Interviewer: A helix-borne arginine stands out at this site on YdaS, the antitoxin of the YdaST toxin-antitoxin system from Paracoccaceae. The target sequence is: MLKQSILHRMNQKELISIWGSAAALARALNKPEATVNHWFQRGSIPAKHDAAIIEAARRAGHVVTPEDLFKLRQEMARRMERAA

The starting binder, a nanobody, is: QVQLVESGGGLVQAGGSLKVSCAASGRTFSIKFVAWFRQAPGKEREFVSGIDNQGTPVYADSVKGRFTISRDNTKNTVSLQMDSLKPEDTAVYYCAAIGRFGARIGDPSDYDYWGQGTQVTVSS

Predicted structure:
């Protein structure tokens, strides 16, 4: 039985779990925790941060791709539309 | 649904060079990261080097400066050029691939696909 890795889209909890918390992610990106919290509260991470997120994940020993972040944004947008 | 086949292993004298290659087939568009692991007799499998789908390499400290990983997208191959080989580099070298996001690069249990391995033996 295949893991669902091919069809599964990364969600924000899974991204954050690489560092353990939004605060730890903020430290990895050298950004205020409030800035990172705002991204997840609004369901929007500006695309200009992709390279930094990918590098921070790599330094933490995890693989994240631009495609993963693109799909994450799609999932976050869909979730915010449902909540609205 | 990805098949990985290693080639290029063999016997080489210390100080010598060897290139091992990993050919991928099947649903290769799903591959996010390809790595080489090695396992010496009586030791655990350890990360050697890897490369993501954008071409960014990662190296274990023990091989930095001596090993070079590269990819050829037209042939769906990832190669590891091993220079300045030492007897302690003797091991079975395995190609492995990650198809899921967020996987831990250094943890064999997070790799979805594995090749059969190729023996590299470095004699003094």
């Amino acid at each position: 039985m295949l893991k669902q890795s091919i069809l599964h889209r990364m969600n924000q909890k899974e991204l954050i779990s690489i560092w353990g918390s939004a605060a730890a992610l903020a430290r990895a990106l050298n950004k205020p925790e409030a800035t990172v919290n705002h991204w997840f509260q609004r369901g929007s991470i500006p695309a200009k941060h992709d390279a930094a997120i990918i590098e921070a994940a790599r330094r933490a020993g995890h693989v994240v791709t631009p495609e993963d972040l693109f799909k994450l944004r799609q999932e976050m947008a869909r979730r915010m539309e449902r909540a609205a | 649904q990805v098949q990985l086949v290693e080639s290029g292993g063999g016997l080489v004298q210390a100080g010598g060079s060897l290139k091992v290659s990993c050919a991928a087939s099947g649903r290769t568009f799903s591959i996010k990261f390809v790595a080489w692991f090695r396992q010496a007799p009586g030791k655990e499998r350890e990360f050697v080097s890897g490369i993501d789908n954008q071409g960014t390499p990662v190296y274990a400290d023990s091989v930095k400066g001596r090993f070079t990983i590269s990819r050829d997208n037209t042939k769906n191959t990832v190669s590891l050029q091993m220079d300045s080989l030492k007897p302690e580099d003797t091991a079975v070298y395995y190609c492995a691939a990650i198809g899921r996001f967020g996987a831990r690069i250094g943890d064999p249990s997070d790799y979805d696909y594995w090749g059969q391995g190729t023996q590299v033996t470095v004699s003094s």

How do they meet?

Designer: The target's Arg58 lies against the binder's CDR2, while its loop from Gly61 to Val63 hydrogen-bonds with the CDR3 backbone. Numbering is sequential along each chain, not by an antibody scheme. Every structure and binding change here is a computed prediction rather than an observation.

Interviewer: In CDR2, Asp52 forms a salt bridge with target Arg58, and Gln54 touches target Pro66. Can a variant with D52F and Q54F out-bind the start?

Designer: Yes, by a wide predicted margin, and it becomes the baseline. Phe52 covers target Arg58 and Val63, while Phe54 meets target Ile54, Thr65 and Pro66. Together, the rings probably bury enough nonpolar surface to outweigh the lost salt bridge.

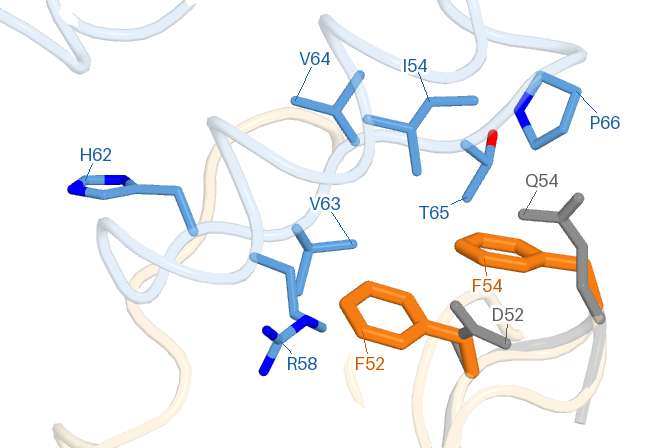
D52F and Q54F near target Ile54, Arg58, Val63 and Pro66, with old side chains gray, new ones orange and target residues blue. Dashes in these pictures mark polar contacts in a single prediction; a bond that most other predictions lack is treated as absent in the text.

Interviewer: Lys32 in CDR1 touches target Val63 and Thr65 and pairs with Asp68. How do K32R and F52L, which replaces the ring on target Arg58, affect the favourability of binding?

Designer: It drops sharply in the prediction, with no reliable placement. Arginine keeps the charge but changes its shape, and leucine lacks a flat face. Either could matter.

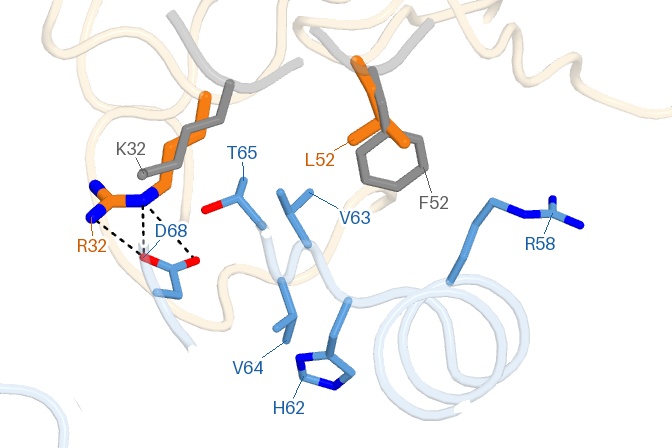
K32R and F52L near target Arg58, Val63 and Asp68.

Interviewer: Phe33 in CDR1 rests on target Val63. Ile105 in CDR3 touches target Gly61 and His62, bonding backbone to backbone with the glycine. Do F33R and I105P leave affinity intact?

Designer: No, predicted affinity plunges and the pose is uncertain. Arginine brings charge to a nonpolar contact, and proline has no backbone NH to donate, so both are suspects.

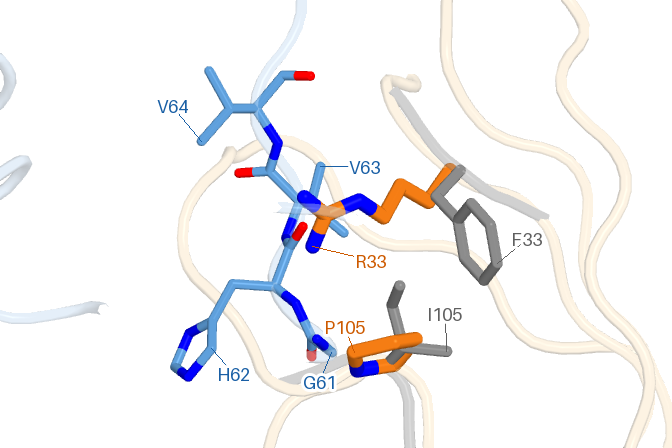
F33R and I105P overlaid on the baseline pose, near target Gly61, His62 and Val63.

Interviewer: Ala103 in CDR3 bonds to the backbone of target Val63, which Phe52 also touches. What would you expect from F52L with A103I?

Designer: Expect much weaker binding, with no dependable pose. A branched side chain may crowd the backbone pairing, though F52L appearing in another loss also points to the missing ring.

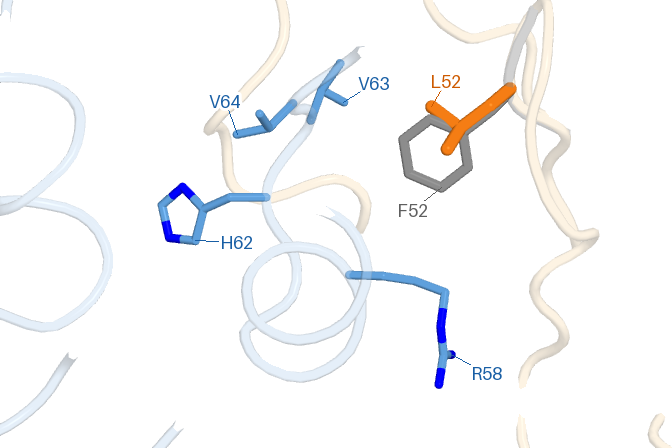
F52L overlaid on the baseline pose, near target Arg58 and Val63.

Interviewer: Lys32 pairs with target Asp68, and Phe54 lies on target Ile54, Thr65 and Pro66. Can K32I with F54Y out-bind the baseline?

Designer: No, it is predicted to fall far short, without a settled pose. Isoleucine cannot form the salt bridge, a plausible cost, but the tyrosine's part can't be separated here.

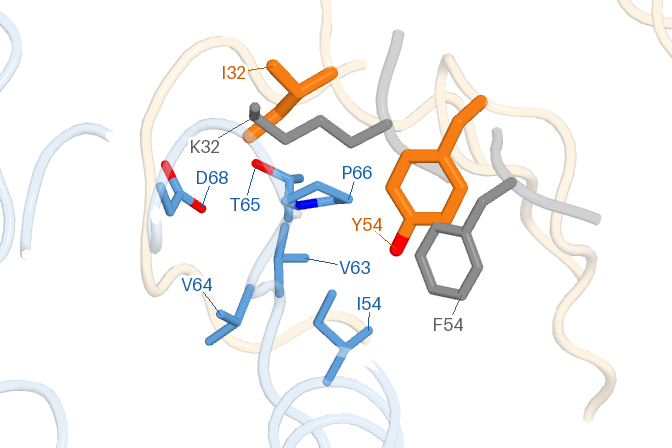
K32I and F54Y near target Ile54, Pro66 and Asp68.

Interviewer: Asn53 in CDR2 grazes target Thr65, and Ile105 covers target Gly61 and His62. How do N53G and I105N affect favourability?

Designer: The computed favourability falls steeply, and the docking is unclear. Glycine may loosen CDR2, while asparagine offers less nonpolar cover than isoleucine.

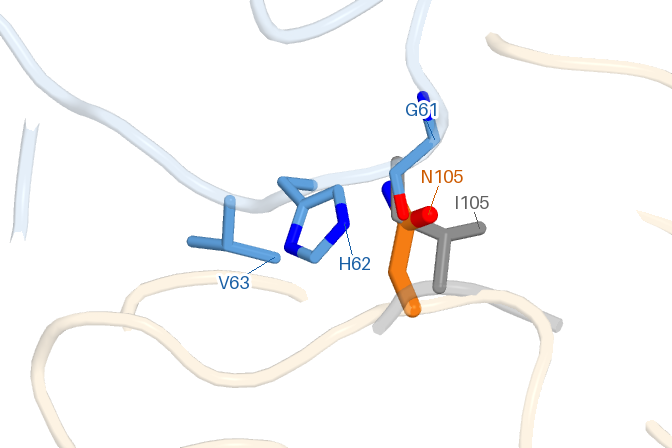
I105N overlaid on the baseline pose, near target Gly61 and His62.

Interviewer: The backbone of Gly102 bonds to target His62 and Val63, and that of Ala103 to the same valine. Is affinity intact after G102K and A103S?

Designer: No, modelled affinity drops heavily, with no trustworthy pose. Such a close approach may depend on glycine's size and flexibility, although serine could contribute.

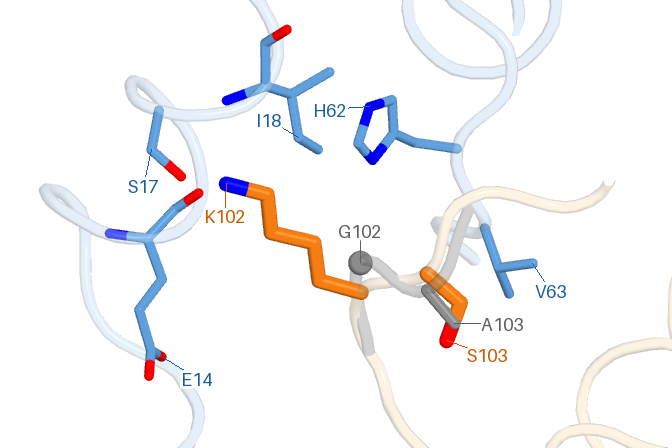
G102K and A103S overlaid on the baseline pose, near target Glu14, His62 and Val63.

Interviewer: Arg104 in CDR3 leans on target His62, and Phe54 on the patch around target Pro66. What would you expect from F54W with R104M?

Designer: Probably much weaker binding, and the arrangement is unresolved. Tryptophan may be too bulky, and methionine lacks arginine's flat, charged tip.

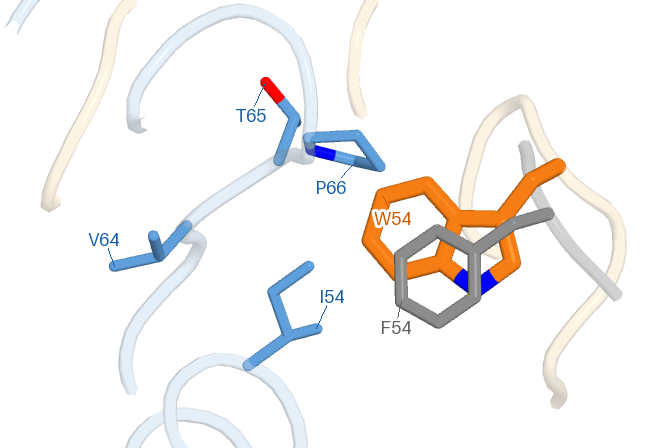
F54W near target Ile54, Thr65 and Pro66.

Interviewer: At those same contacts, can F54V with R104G out-bind the baseline?

Designer: No, the prediction puts it far behind, with no credible placement. Valine probably covers less of the patch, and glycine leaves no side chain for target His62.

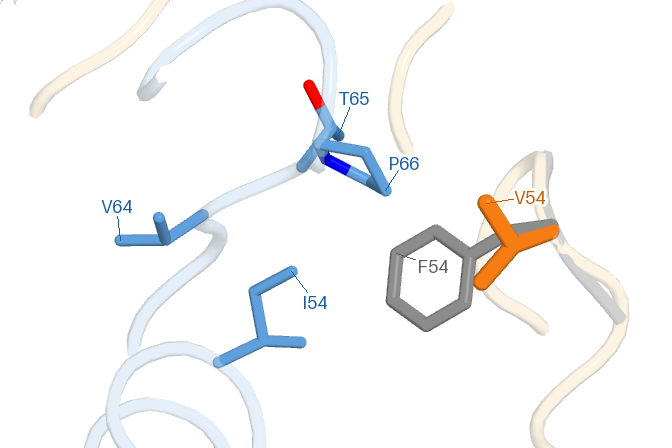
F54V overlaid on the baseline pose, near target Ile54, Thr65 and Pro66.

Interviewer: With Phe54 on that patch and Ala103 paired with target Val63, how do F54L and A103F affect favourability?

Designer: It goes down in the prediction, and the binder docks differently. Leu54 meets target Lys13 and Glu14, while Phe103 touches target His8 and bonds to its backbone. That suggests the original fit no longer suits this pair.

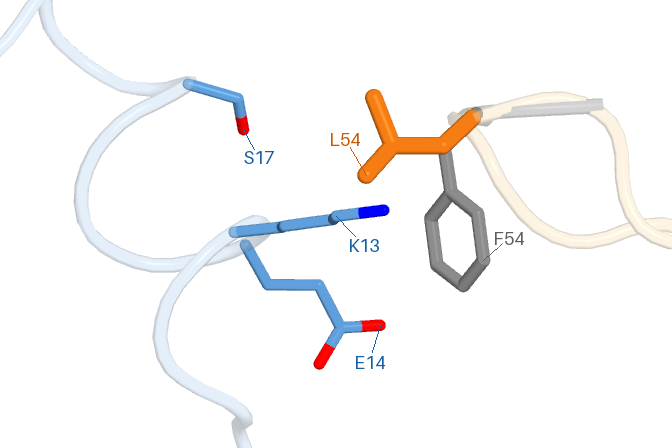
F54L near target Lys13 and Glu14, with the baseline overlaid on the variant's pose.

Interviewer: Phe52 covers target Arg58 and Val63, and Phe101 in CDR3 reaches target Glu14, Leu15, Val64 and Asp68. Do F52Y and F101L leave affinity intact?

Designer: No, predicted affinity falls a long way. Tyr52 keeps target Arg58 and bonds to the His62 backbone but loses Val63. Leu101 trades target Leu15 for Met10, and Ile105 loses target His62. The new hydrogen bond apparently can't repay the altered packing.

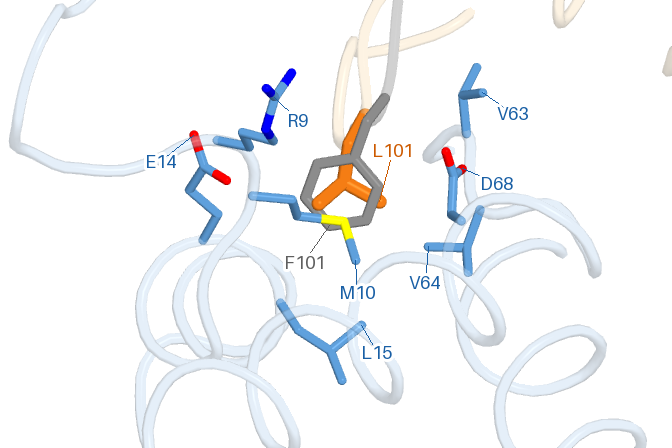
F101L near target Met10, Glu14, Leu15, Val64 and Asp68.

Interviewer: Phe33 touches target Val63, and Phe54 touches target Ile54, Thr65 and Pro66. What would you expect from F33L with F54Y?

Designer: Expect stronger binding, and this becomes the baseline. Both keep those contacts, and Tyr54 adds a hydrogen bond to target Arg58. Binder Thr56 regains a contact with that arginine, and Phe101 reaches target His8 and Arg9. The hydroxyl plausibly helps, though leucine may too. This also makes K32I the likelier culprit in the earlier tyrosine variant.

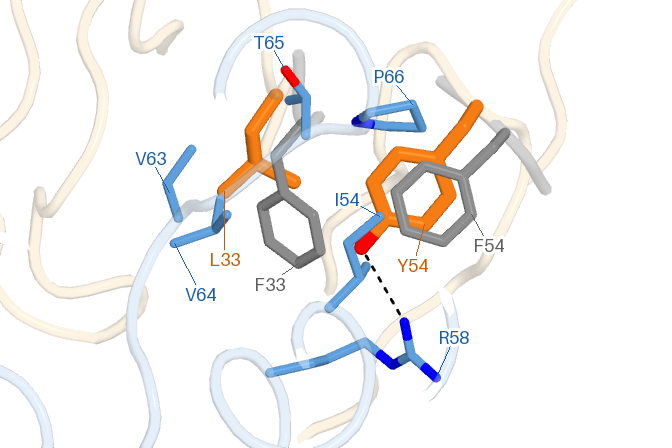
F33L and F54Y near target Ile54, Arg58, Val63 and Pro66.

Interviewer: Tyr54 now bonds to target Arg58, and Ile105 still holds target Gly61 and His62. Can Y54R with I105T out-bind this baseline?

Designer: No, it is predicted to trail badly, in a different pose. Arg54 pairs with target Glu14 and bonds to the Arg9 backbone, while Thr105 touches target Ile6. Repulsion from target Arg58 may help displace the binder.

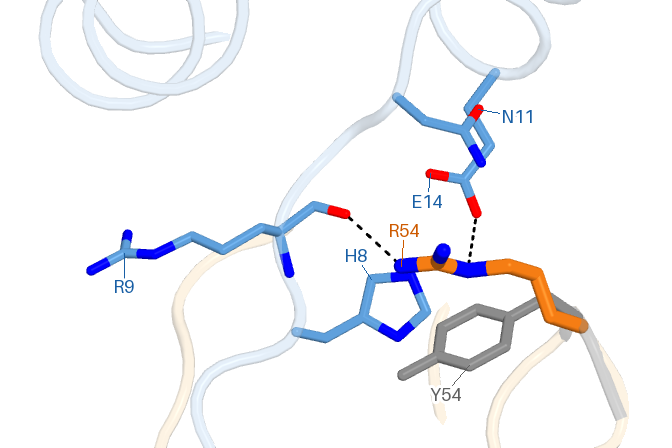
Y54R near target Arg9 and Glu14, with the baseline overlaid on the variant's pose.

Interviewer: Gly99 in CDR3 makes no lasting contact, while Arg104 rests on target His62. How do G99I and R104N affect favourability?

Designer: Computed favourability goes far down. Ile99 finds no lasting contact either, and Asn104 only brushes target Gly61 and His62. Asparagine may be too short, or isoleucine may distort the loop.

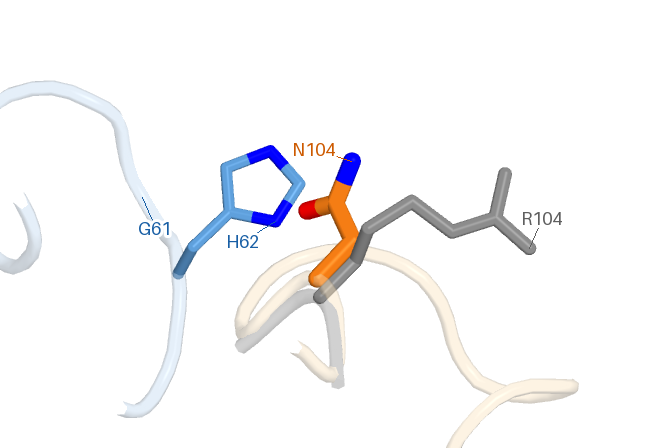
R104N near target Gly61 and His62.

Interviewer: Phe52 sits against target Arg58 and Val63, and Arg100 in CDR3 skims target Ser5 and Val63. Is affinity intact with F52W and R100Y?

Designer: No, predicted affinity drops sharply, and no convincing pose emerges. The larger ring may not fit, though the tyrosine's effect is unknown.

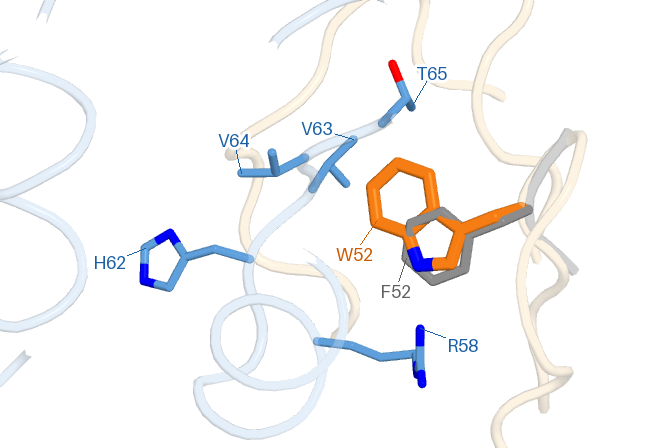
F52W overlaid on the baseline pose, near target Arg58 and Val63.

Interviewer: Ala103 pairs with the backbone of target Val63, while Tyr111 in CDR3 has no persistent contact. What would you expect from A103T with Y111R?

Designer: Likely much weaker binding, with the placement in doubt. Threonine may disturb the pairing, and Tyr111 could be supporting the loop's shape.

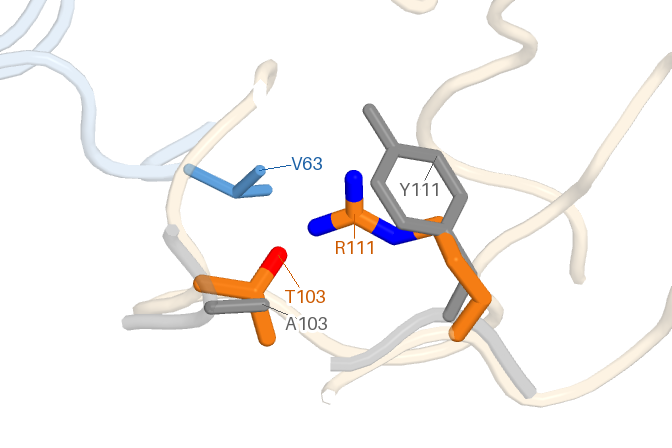
A103T and Y111R overlaid on the baseline pose, near target Val63.

Interviewer: Asn53 lightly meets target Thr65, and Arg104 lies on target His62. Can N53G with R104K out-bind the baseline?

Designer: No, it falls short in the prediction. Lys104 keeps target His62, but Gly53 makes no steady contact and Tyr54 loses its bond to target Arg58. Binder Ser30 gains target Ile6, and the Phe101 backbone bonds to target Gln4, apparently without compensating. A looser CDR2 might be responsible.

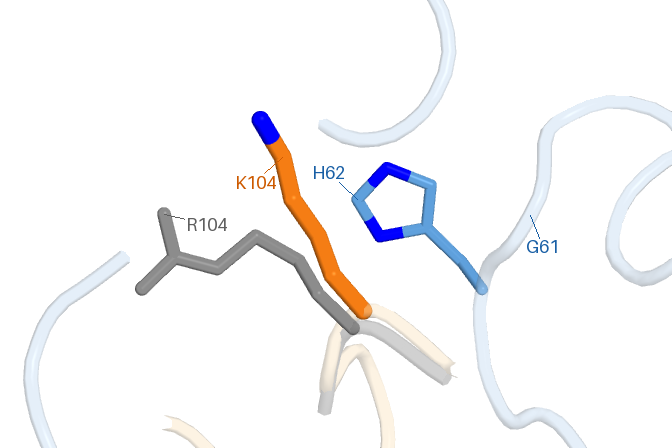
R104K near target Gly61 and His62.

Interviewer: Phe101 touches target His8, Arg9, Met10, Glu14 and Asp68, and Ala103 bonds to target Val63. How do F101R and A103Y affect favourability?

Designer: It falls greatly in the model, leaving no reliable pose. Despite nearby acids, arginine may replace the ring's packing poorly, and tyrosine may crowd the backbone pairing.

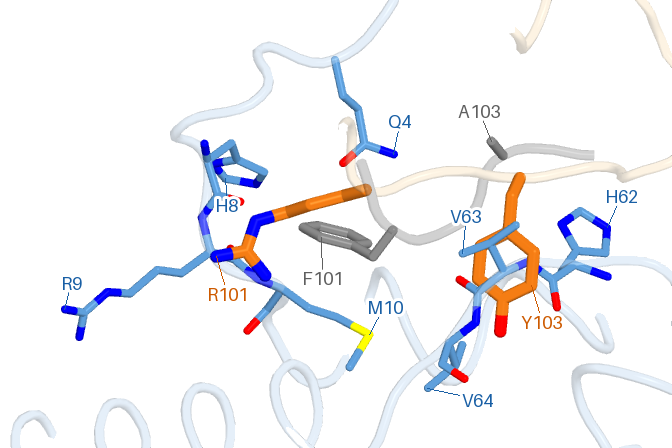
F101R and A103Y overlaid on the baseline pose, near target His8, Arg9, Met10 and Val63.

Interviewer: Which design comes out best overall?

Designer: The one carrying F33L, D52F and Q54Y, predicted to bind far better than the start, with a confidently modelled interface. Its sequence is: QVQLVESGGGLVQAGGSLKVSCAASGRTFSIKLVAWFRQAPGKEREFVSGIFNYGTPVYADSVKGRFTISRDNTKNTVSLQMDSLKPEDTAVYYCAAIGRFGARIGDPSDYDYWGQGTQVTVSS

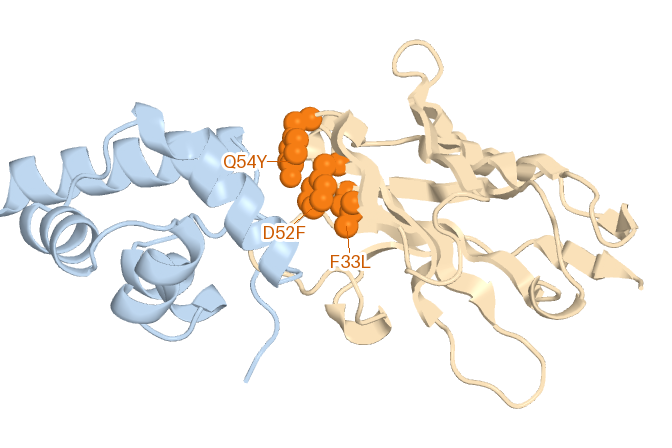
The final complex, with the target pale blue, the binder pale orange and side chains differing from the start as orange spheres.

Interviewer: What does this target want from a binder?

Designer: The predictions favor aromatic rings in CDR2: Phe52 against target Arg58 and Val63, and Tyr54 over target Ile54, Thr65 and Pro66, bonding to Arg58. In CDR1, they favor Lys32 opposite target Asp68 and nonpolar Leu33 against target Val63. In CDR3, they favor the ring of Phe101, small Gly102 and Ala103 for backbone pairing, and Arg104 and Ile105 over target His62.

They disfavor tryptophan or aliphatic replacements for the CDR2 rings, arginine at binder positions 33, 54 or 101, added bulk at 102 or 103, and shorter side chains at 104. Because substitutions come in pairs, each individual preference remains an inference.